# A helical minibinder on a DUF2384 domain-containing protein

The surface that the binder covered was mostly helical, with a stretch of leucines and alanines bordered by glutamines and charged side chains. It belonged to a DUF2384 domain-containing protein from Cytophagales, and a 70-residue minibinder laid two helices across it.

Target sequence: MNTIVSIPAAAATGMQFVQQVRTGLPTAEAQRQVRQLAVELDLTLGDMSGILATAERTFARQLSADKALALNKSQAERLLLLQLLAAHGLAVFEDQGKFNRWLRRPLPVLQQQSPLQLLDTVTGFRVVDQLLGRMEHGVYS

Starting binder sequence: QSFWDAIRRFARRFARRLRRFRRRNRRNGRRAARARRRRRSKFMEAVLRIAQSGGDVSDAELDAELDRIF

Predicted complex (target, then binder):
Amino acid sequence: MNTIVSIPAAAATGMQFVQQVRTGLPTAEAQRQVRQLAVELDLTLGDMSGILATAERTFARQLSADKALALNKSQAERLLLLQLLAAHGLAVFEDQGKFNRWLRRPLPVLQQQSPLQLLDTVTGFRVVDQLLGRMEHGVYS
Amino acid sequence: QSFWDAIRRFARRFARRLRRFRRRNRRNGRRAARARRRRRSKFMEAVLRIAQSGGDVSDAELDAELDRIF
């Protein structure tokens, strides 16, 4: 029997994506992906700056100026985790709007915090992704 | 195109396929739910394969991955 790999996104896909982060993300690409994800997930500037652990005012200036957005390795990793989470969430909810609403819903399992609130740490990404995985397998209600 | 874009495109196509499947199988709720869960469980493995290709993945290649799942 082939084992269906239902693994946390950070564990299974990490090595391929770690190499992508380490080889660098061109600044124009970083800016494009940040803008794309913000639109897809309906993120405010505050949401995105929190996810990337960047001061909001500094981040806003970088996005509005002709300067290219340069992410350090930690920020690039967080952006990748966000992309993977967004993809996973869309697969689970089958609808962008439903996933976006869920991201903002206080959940008892998260001590009345929303999934979006947890994405300011790498550990928070793992917790939210694990929750999506439980929903994927019908263990969570 | 980057692997970021390939993953995004794949997720959108995957979600569309699941929605279509759900609509076609509304009368078989429990059976359809199990089938959807089975297909979703293959999603991240497929994302890994797309990532290994380096992201220069055509729509035809993405559809081939989807056909393998559905």

Every complex described here was a computer model, and every binding outcome was a prediction drawn from such models rather than a measurement. Each design carried one replacement in the binder and was compared with the incumbent, the best design up to that point.

## The second helix near the target's Thr13, Gln16 and His88

The first design, Q52A, shortened a second-helix glutamine that had rested against the target's Gln16. Predicted affinity stayed about the same. Alanine scarcely reached Gln16, which suggested that this packing was worth little in the starting design.

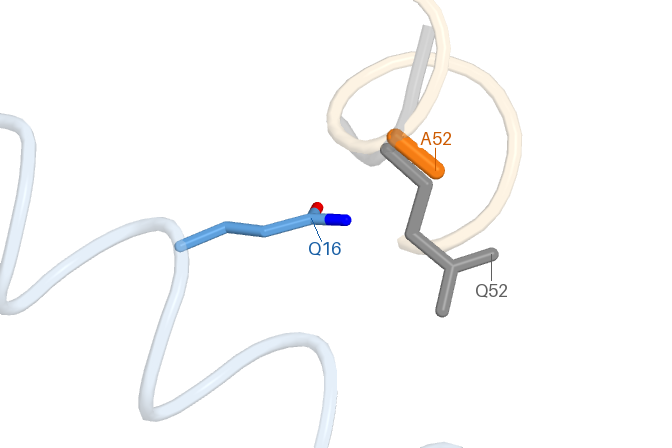
The Q52A replacement beside the target's Gln16, with the old side chain in gray, the new one in orange and target residues in blue. Each close-up shows one of several predicted models, with close polar atoms joined by dashes; the text follows the consensus of the predictions, so the two can differ.

M44E put a carboxylate in place of a methionine that had packed against the target's His88. Predicted affinity decreased sharply, and the complex could no longer be modeled with confidence. Burying a charge means stripping away its water, a likely cost at a site that had held a nonpolar side chain.

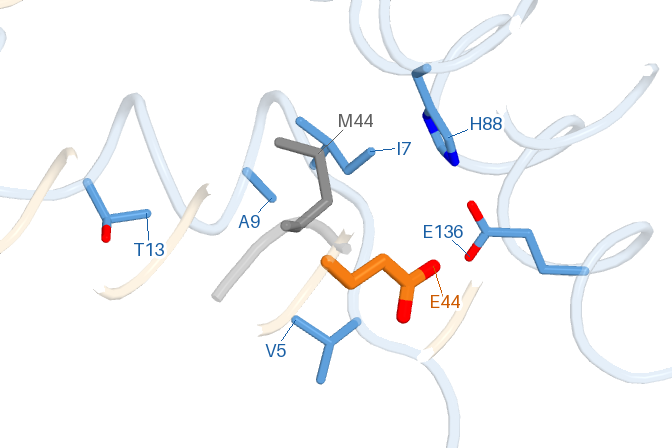
The M44E replacement with nearby target residues, including Ile7, His88 and Glu136.

One helical turn along, L48M exchanged a leucine lying against the target's Thr13 for methionine. There was little change in predicted affinity. Methionine leaned on the target's Phe17 instead, apparently trading one nonpolar contact for another of similar value. The starting design remained the incumbent.

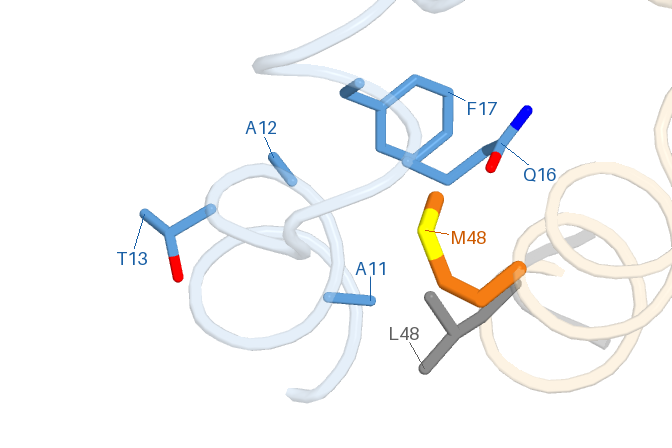
The L48M replacement near the target's Thr13, Gln16 and Phe17.

## The first helix at the leucine cluster and Glu40

The binder's Trp4 sat among the target's Leu25, Gln33, Leu79, Leu80 and Gln83, with a backbone hydrogen bond to Gln83. With W4Q, predicted affinity decreased. Glutamine kept most of these neighbors but lost Leu25 and the hydrogen bond, and the binder's Phe3 left the target's Phe17. A smaller, polar side chain was probably a poor substitute for an aromatic ring among leucines.

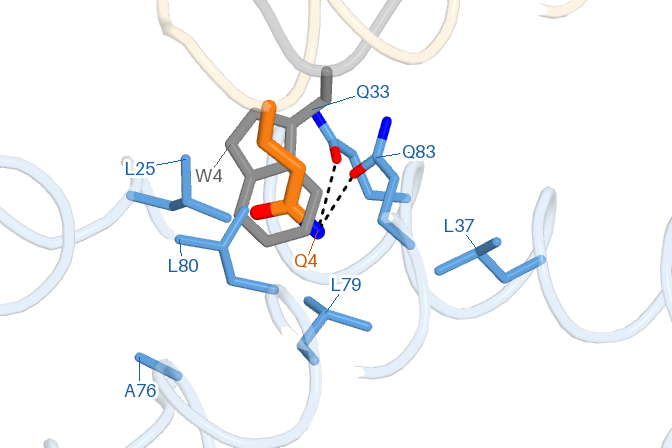
The W4Q replacement among target residues including Leu25, Gln33, Leu79, Leu80 and Gln83.

R12I replaced an arginine that formed a salt bridge with the target's Glu40 and packed against its Leu90. The result was a decrease in predicted affinity. Isoleucine preserved the Leu90 contact but could offer Glu40 no polar partner, which may have accounted for the loss.

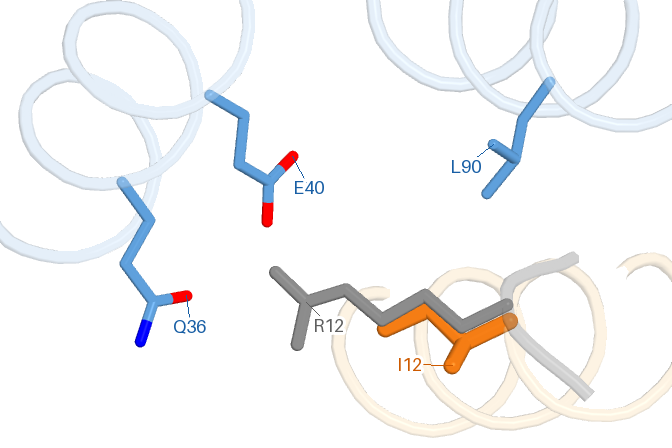
The R12I replacement near the target's Gln36, Glu40 and Leu90.

R12M put a longer, unbranched side chain in place of the same arginine, between the target's Glu40 and Leu90. Predicted affinity decreased steeply, and no reliable binding arrangement emerged. Like isoleucine, methionine lacked a polar group suited to Glu40, but why it fared so much worse was unclear.

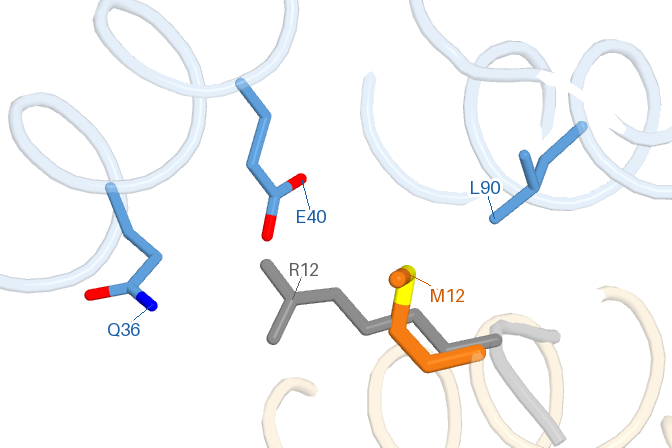
The R12M variant laid onto the earlier design's pose, with the target's Gln36, Glu40 and Leu90.

## The edge formed by His137 and Glu94

On the binder's second helix, Arg37 lay against the target's His137. R37K kept the positive charge, yet predicted affinity decreased. Lysine packed against the target's Glu136 instead, and the binder's Ser41 lost a backbone hydrogen bond to that glutamate. Contact with His137 may have mattered more than charge.

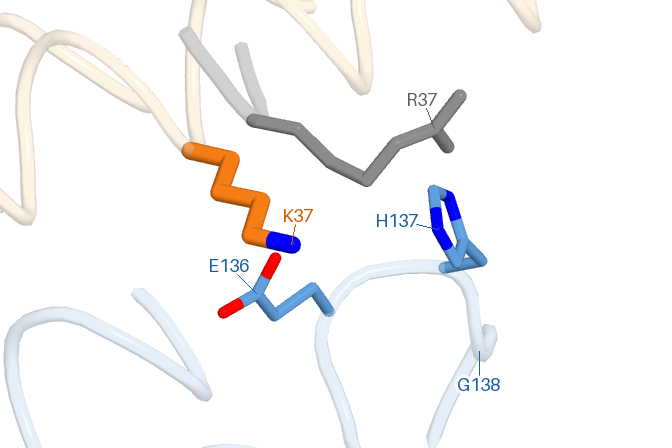
The R37K replacement beside the target's Glu136, His137 and Gly138.

L18I swapped a first-helix leucine, which touched the target's Glu94, for its isomer. This brought a decrease in predicted affinity. Isoleucine still touched Glu94, but the binder's Arg12 came away from the target's Leu90 and the Ser41 hydrogen bond again disappeared. Isoleucine branches close to the backbone and suits helices less well, so it may have disturbed the helix's fit.

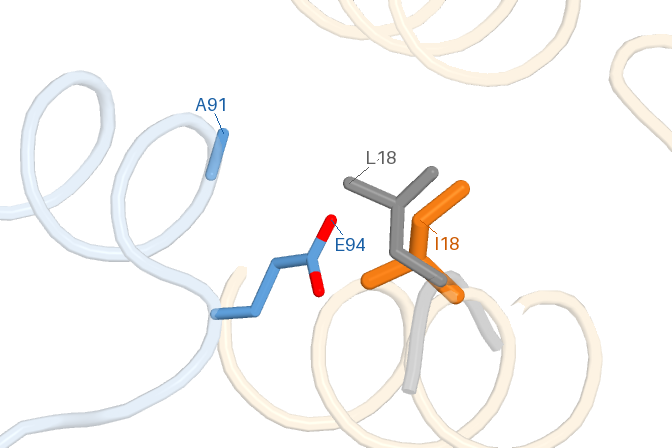
The L18I replacement near the target's Ala91 and Glu94.

## The leucine cluster and the binder's own surface

W4F gave a smaller aromatic ring to the position where tryptophan had met the target's Leu25, Leu79, Leu80 and the flanking glutamines. Predicted affinity increased, and this design became the incumbent. Phenylalanine kept all of those packing partners, though not the backbone hydrogen bond to Gln83. Elsewhere, the binder's Ile7 settled against the target's Gln83 and its Arg40 gained a salt bridge to Glu136, while some other contacts lapsed. Taken with the glutamine result, this suggested that the site suited a nonpolar ring, and that a compact one let the binder seat better.

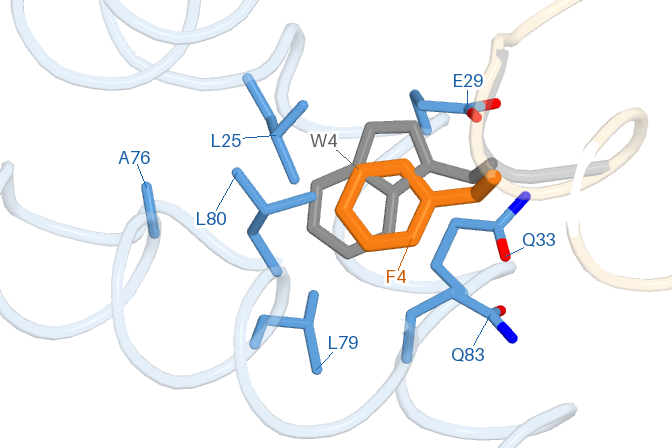
The W4F replacement among target residues including Leu25, Gln33, Leu79, Leu80 and Gln83.

A46L, made with Phe4 in place, enlarged a second-helix alanine that had no lasting contact with the target. Predicted affinity decreased. Leucine made no such contact either, but the binder's Phe14 lost the target's Ala91 and the new Arg40 salt bridge to Glu136 broke. The added bulk may have altered how the binder's helices sat together.

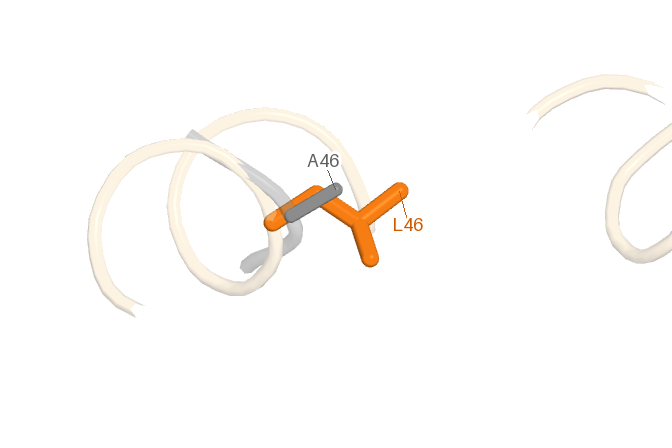
The A46L replacement, with no target residue close enough to be drawn.

## Along the first helix

In the incumbent, the binder's Arg12 now only grazed the target's Glu40 and Leu90. R12H left predicted affinity essentially unchanged. Histidine hydrogen-bonded to Glu40 and packed against Leu90. This fitted a preference for a polar side chain here, although isoleucine and methionine had been tried in a different background.

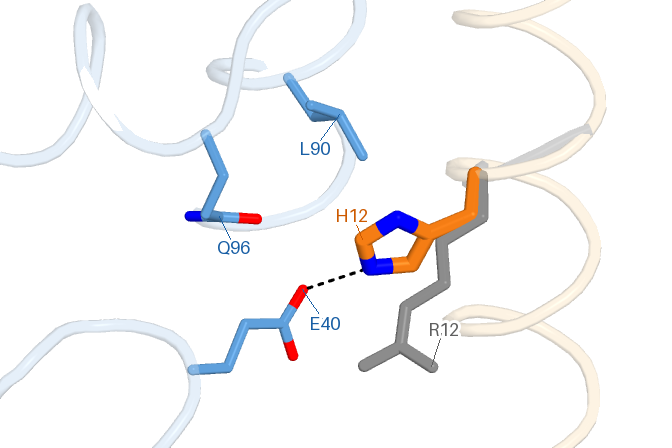
The R12H replacement near the target's Glu40, Leu90 and Gln96.

R19H put histidine in place of an arginine that packed against the target's Glu94 and hydrogen-bonded to its backbone. A decrease in predicted affinity followed. Histidine hardly touched Glu94, probably because it was too short to span the gap to this loop.

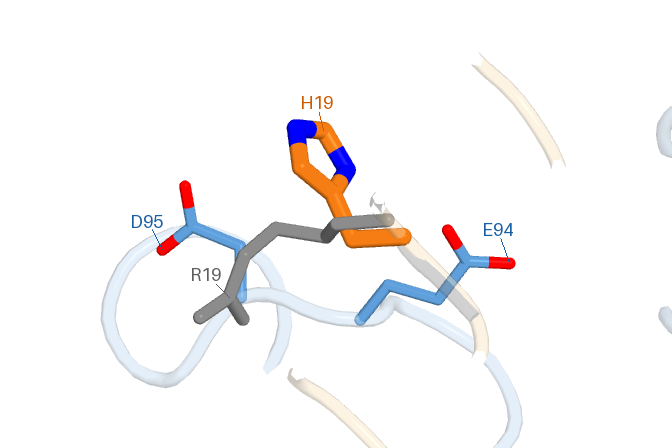
The R19H replacement beside the target's Glu94 and Asp95.

I7P introduced proline where the binder's isoleucine rested on the target's Gln83. The decrease in predicted affinity was large, and the model offered no trustworthy placement of the binder. Proline lacks the backbone amide hydrogen that a helix needs, so it probably distorted the segment carrying the binder's Phe4 and Arg8.

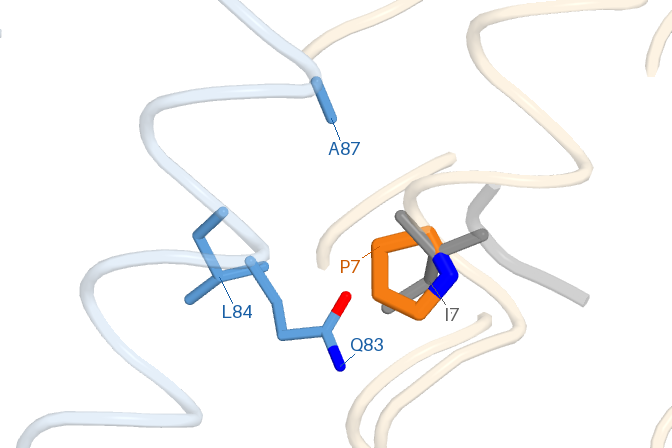
The I7P replacement near the target's Gln83, Leu84 and Ala87.

## The second helix away from the target

R39K exchanged one positive side chain for another at a position with no persistent target contact. Predicted affinity increased greatly, and the design carrying Phe4 and Lys39 became the incumbent. Lysine likewise made no steady contact. Farther along the helix, however, the binder's Gln52 gained a hydrogen bond to the target's Gln16 and a backbone hydrogen bond to its Gln20, and the binder's Arg22 no longer sat near the like-charged Lys98 of the target. A small shift in the binder's seating may have been responsible, but the contacts did not show how lysine produced it.

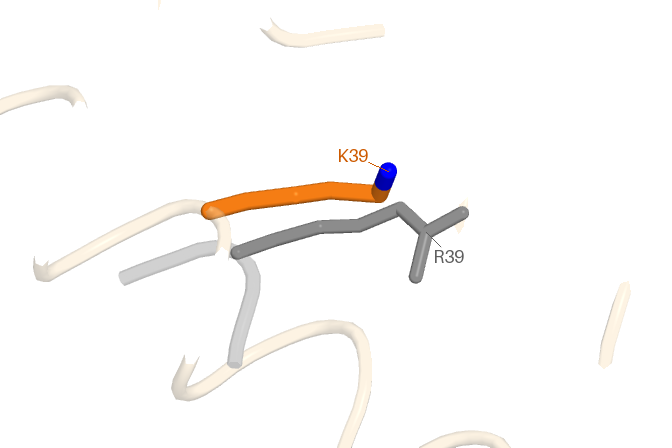
The R39K replacement, with no target residue near enough to be shown.

## The first helix over Gln83

I7M, built on this new incumbent, replaced the binder isoleucine that lay on the target's Gln83. Predicted affinity decreased. Methionine reached further, adding the target's Leu84 and Ala87, but the binder's Gln52 lost its hydrogen bonds to Gln16 and Gln20. Extra packing in one place seemed to have come at the expense of the fit in another.

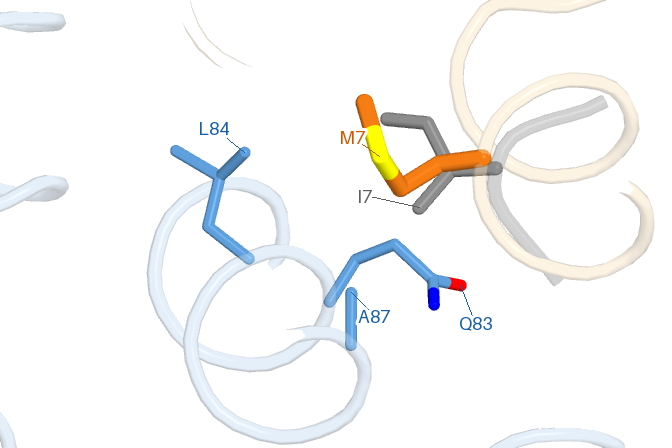
The I7M replacement against the target's Gln83, Leu84 and Ala87.

The binder's Arg8 hydrogen-bonded to the target's Gln33, Gln36 and Gln83 and formed a salt bridge with its Glu40. Reversing the charge with R8D decreased predicted affinity. Aspartate lost that network and put a negative charge near Glu40. The binder's Arg12 took up a salt bridge with Glu40, but apparently could not make up for the lost bonds and the repulsion.

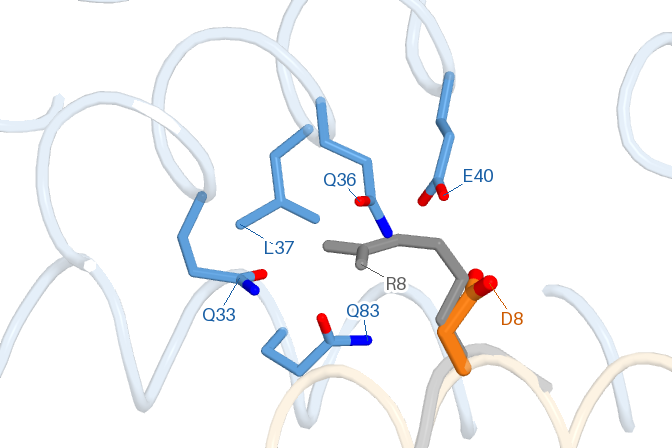
The R8D replacement among the target's Gln33, Gln36, Leu37, Glu40 and Gln83.

## Along the second helix

R37M removed the charge from a binder arginine that now packed against the target's Glu136 and His137. Predicted affinity held about level, and the incumbent stayed. Methionine kept both partners and added the target's Tyr140. Since lysine had kept the charge but lost His137, packing against the histidine looked like this position's main contribution.

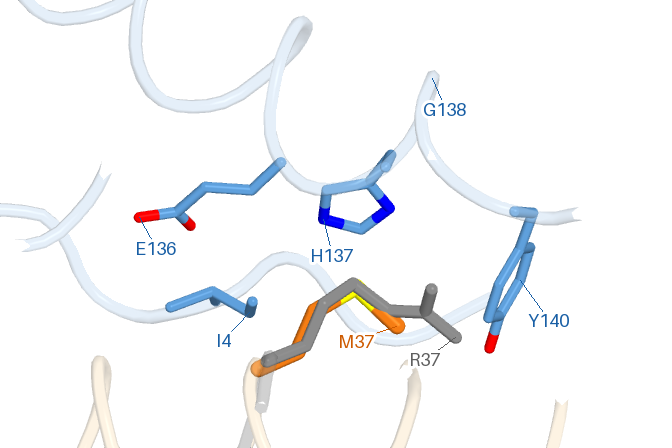
The R37M replacement near target residues including Glu136, His137 and Tyr140.

Q52E placed an acid where the binder's glutamine now hydrogen-bonded to the target's Gln16 and, through backbone, to Gln20. Predicted affinity decreased. Glutamate only brushed the target's Thr13 and Gln16, and the hydrogen bonds were gone, perhaps because a carboxylate cannot donate one as an amide can. Alanine had been tolerated here earlier, but that was before these bonds had formed.

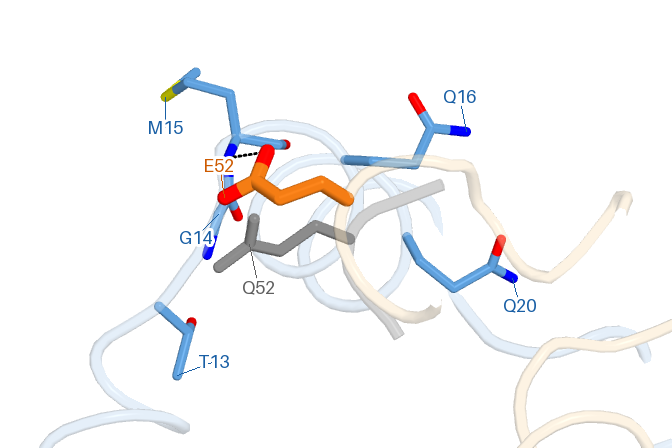
The Q52E replacement near target residues including Thr13, Gln16 and Gln20.

M44F put an aromatic ring in place of the binder methionine on the target's His88. The design showed a decrease in predicted affinity. Phenylalanine kept His88 and added the target's Ile7 and Glu136, but the binder's Gln52 again lost its hydrogen bonds. Together with the glutamate result, this suggested a site suited to a flexible nonpolar side chain, where a rigid ring could nudge the helix out of position.

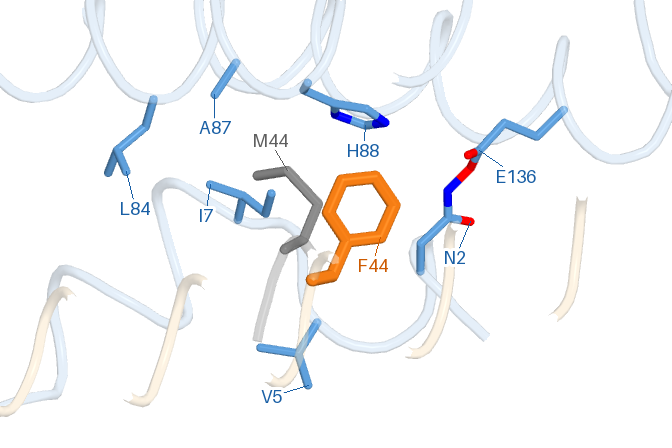
The M44F replacement among target residues including Ile7, His88 and Glu136.

## The interface as a whole

The best design carried W4F and R39K. Its predicted affinity was far higher than that of the starting design, and its interface was modeled with confidence.

Final binder sequence: QSFFDAIRRFARRFARRLRRFRRRNRRNGRRAARARRRKRSKFMEAVLRIAQSGGDVSDAELDAELDRIF

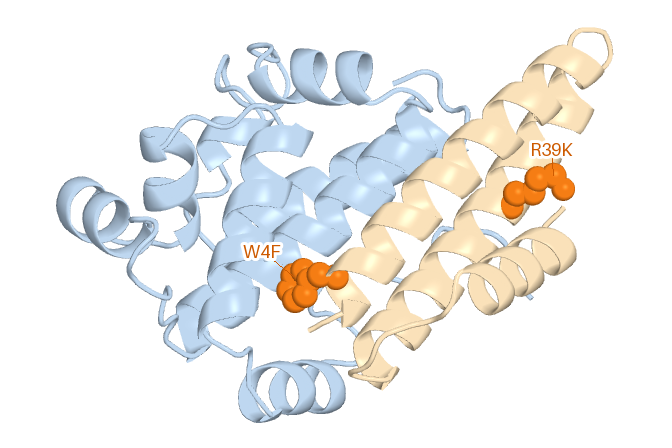
The whole final complex, with the target in pale blue, the binder in pale orange and the side chains that differ from the start as orange spheres.

On the binder's first helix, the predictions favored a compact aromatic ring at position 4, set among the target's Leu25, Leu79 and Leu80. They favored arginine at position 8 for the target's Glu40 and nearby glutamines, and arginine at position 19 to reach the backbone of its Glu94. Isoleucine at position 7, leucine at 18 and a polar side chain at 12 did better than the other options tried.

On the second helix, the predictions favored methionine at position 44 against the target's His88, a side chain at 37 able to pack on His137, and glutamine at 52 to engage Gln16 and Gln20. Away from the target, they preferred lysine at 39 and alanine at 46. The binder's Arg22 and Arg40 also formed modeled salt bridges with the target's Glu94, as did Arg40 with Glu136, though neither position was varied.

The predictions argued against proline within the first helix, against acids at binder positions 8, 44 and 52, and against glutamine in the leucine cluster. They also disfavored side chains at positions 7 and 44 that gained local packing while the hydrogen bonds to the target's Gln16 and Gln20 were lost.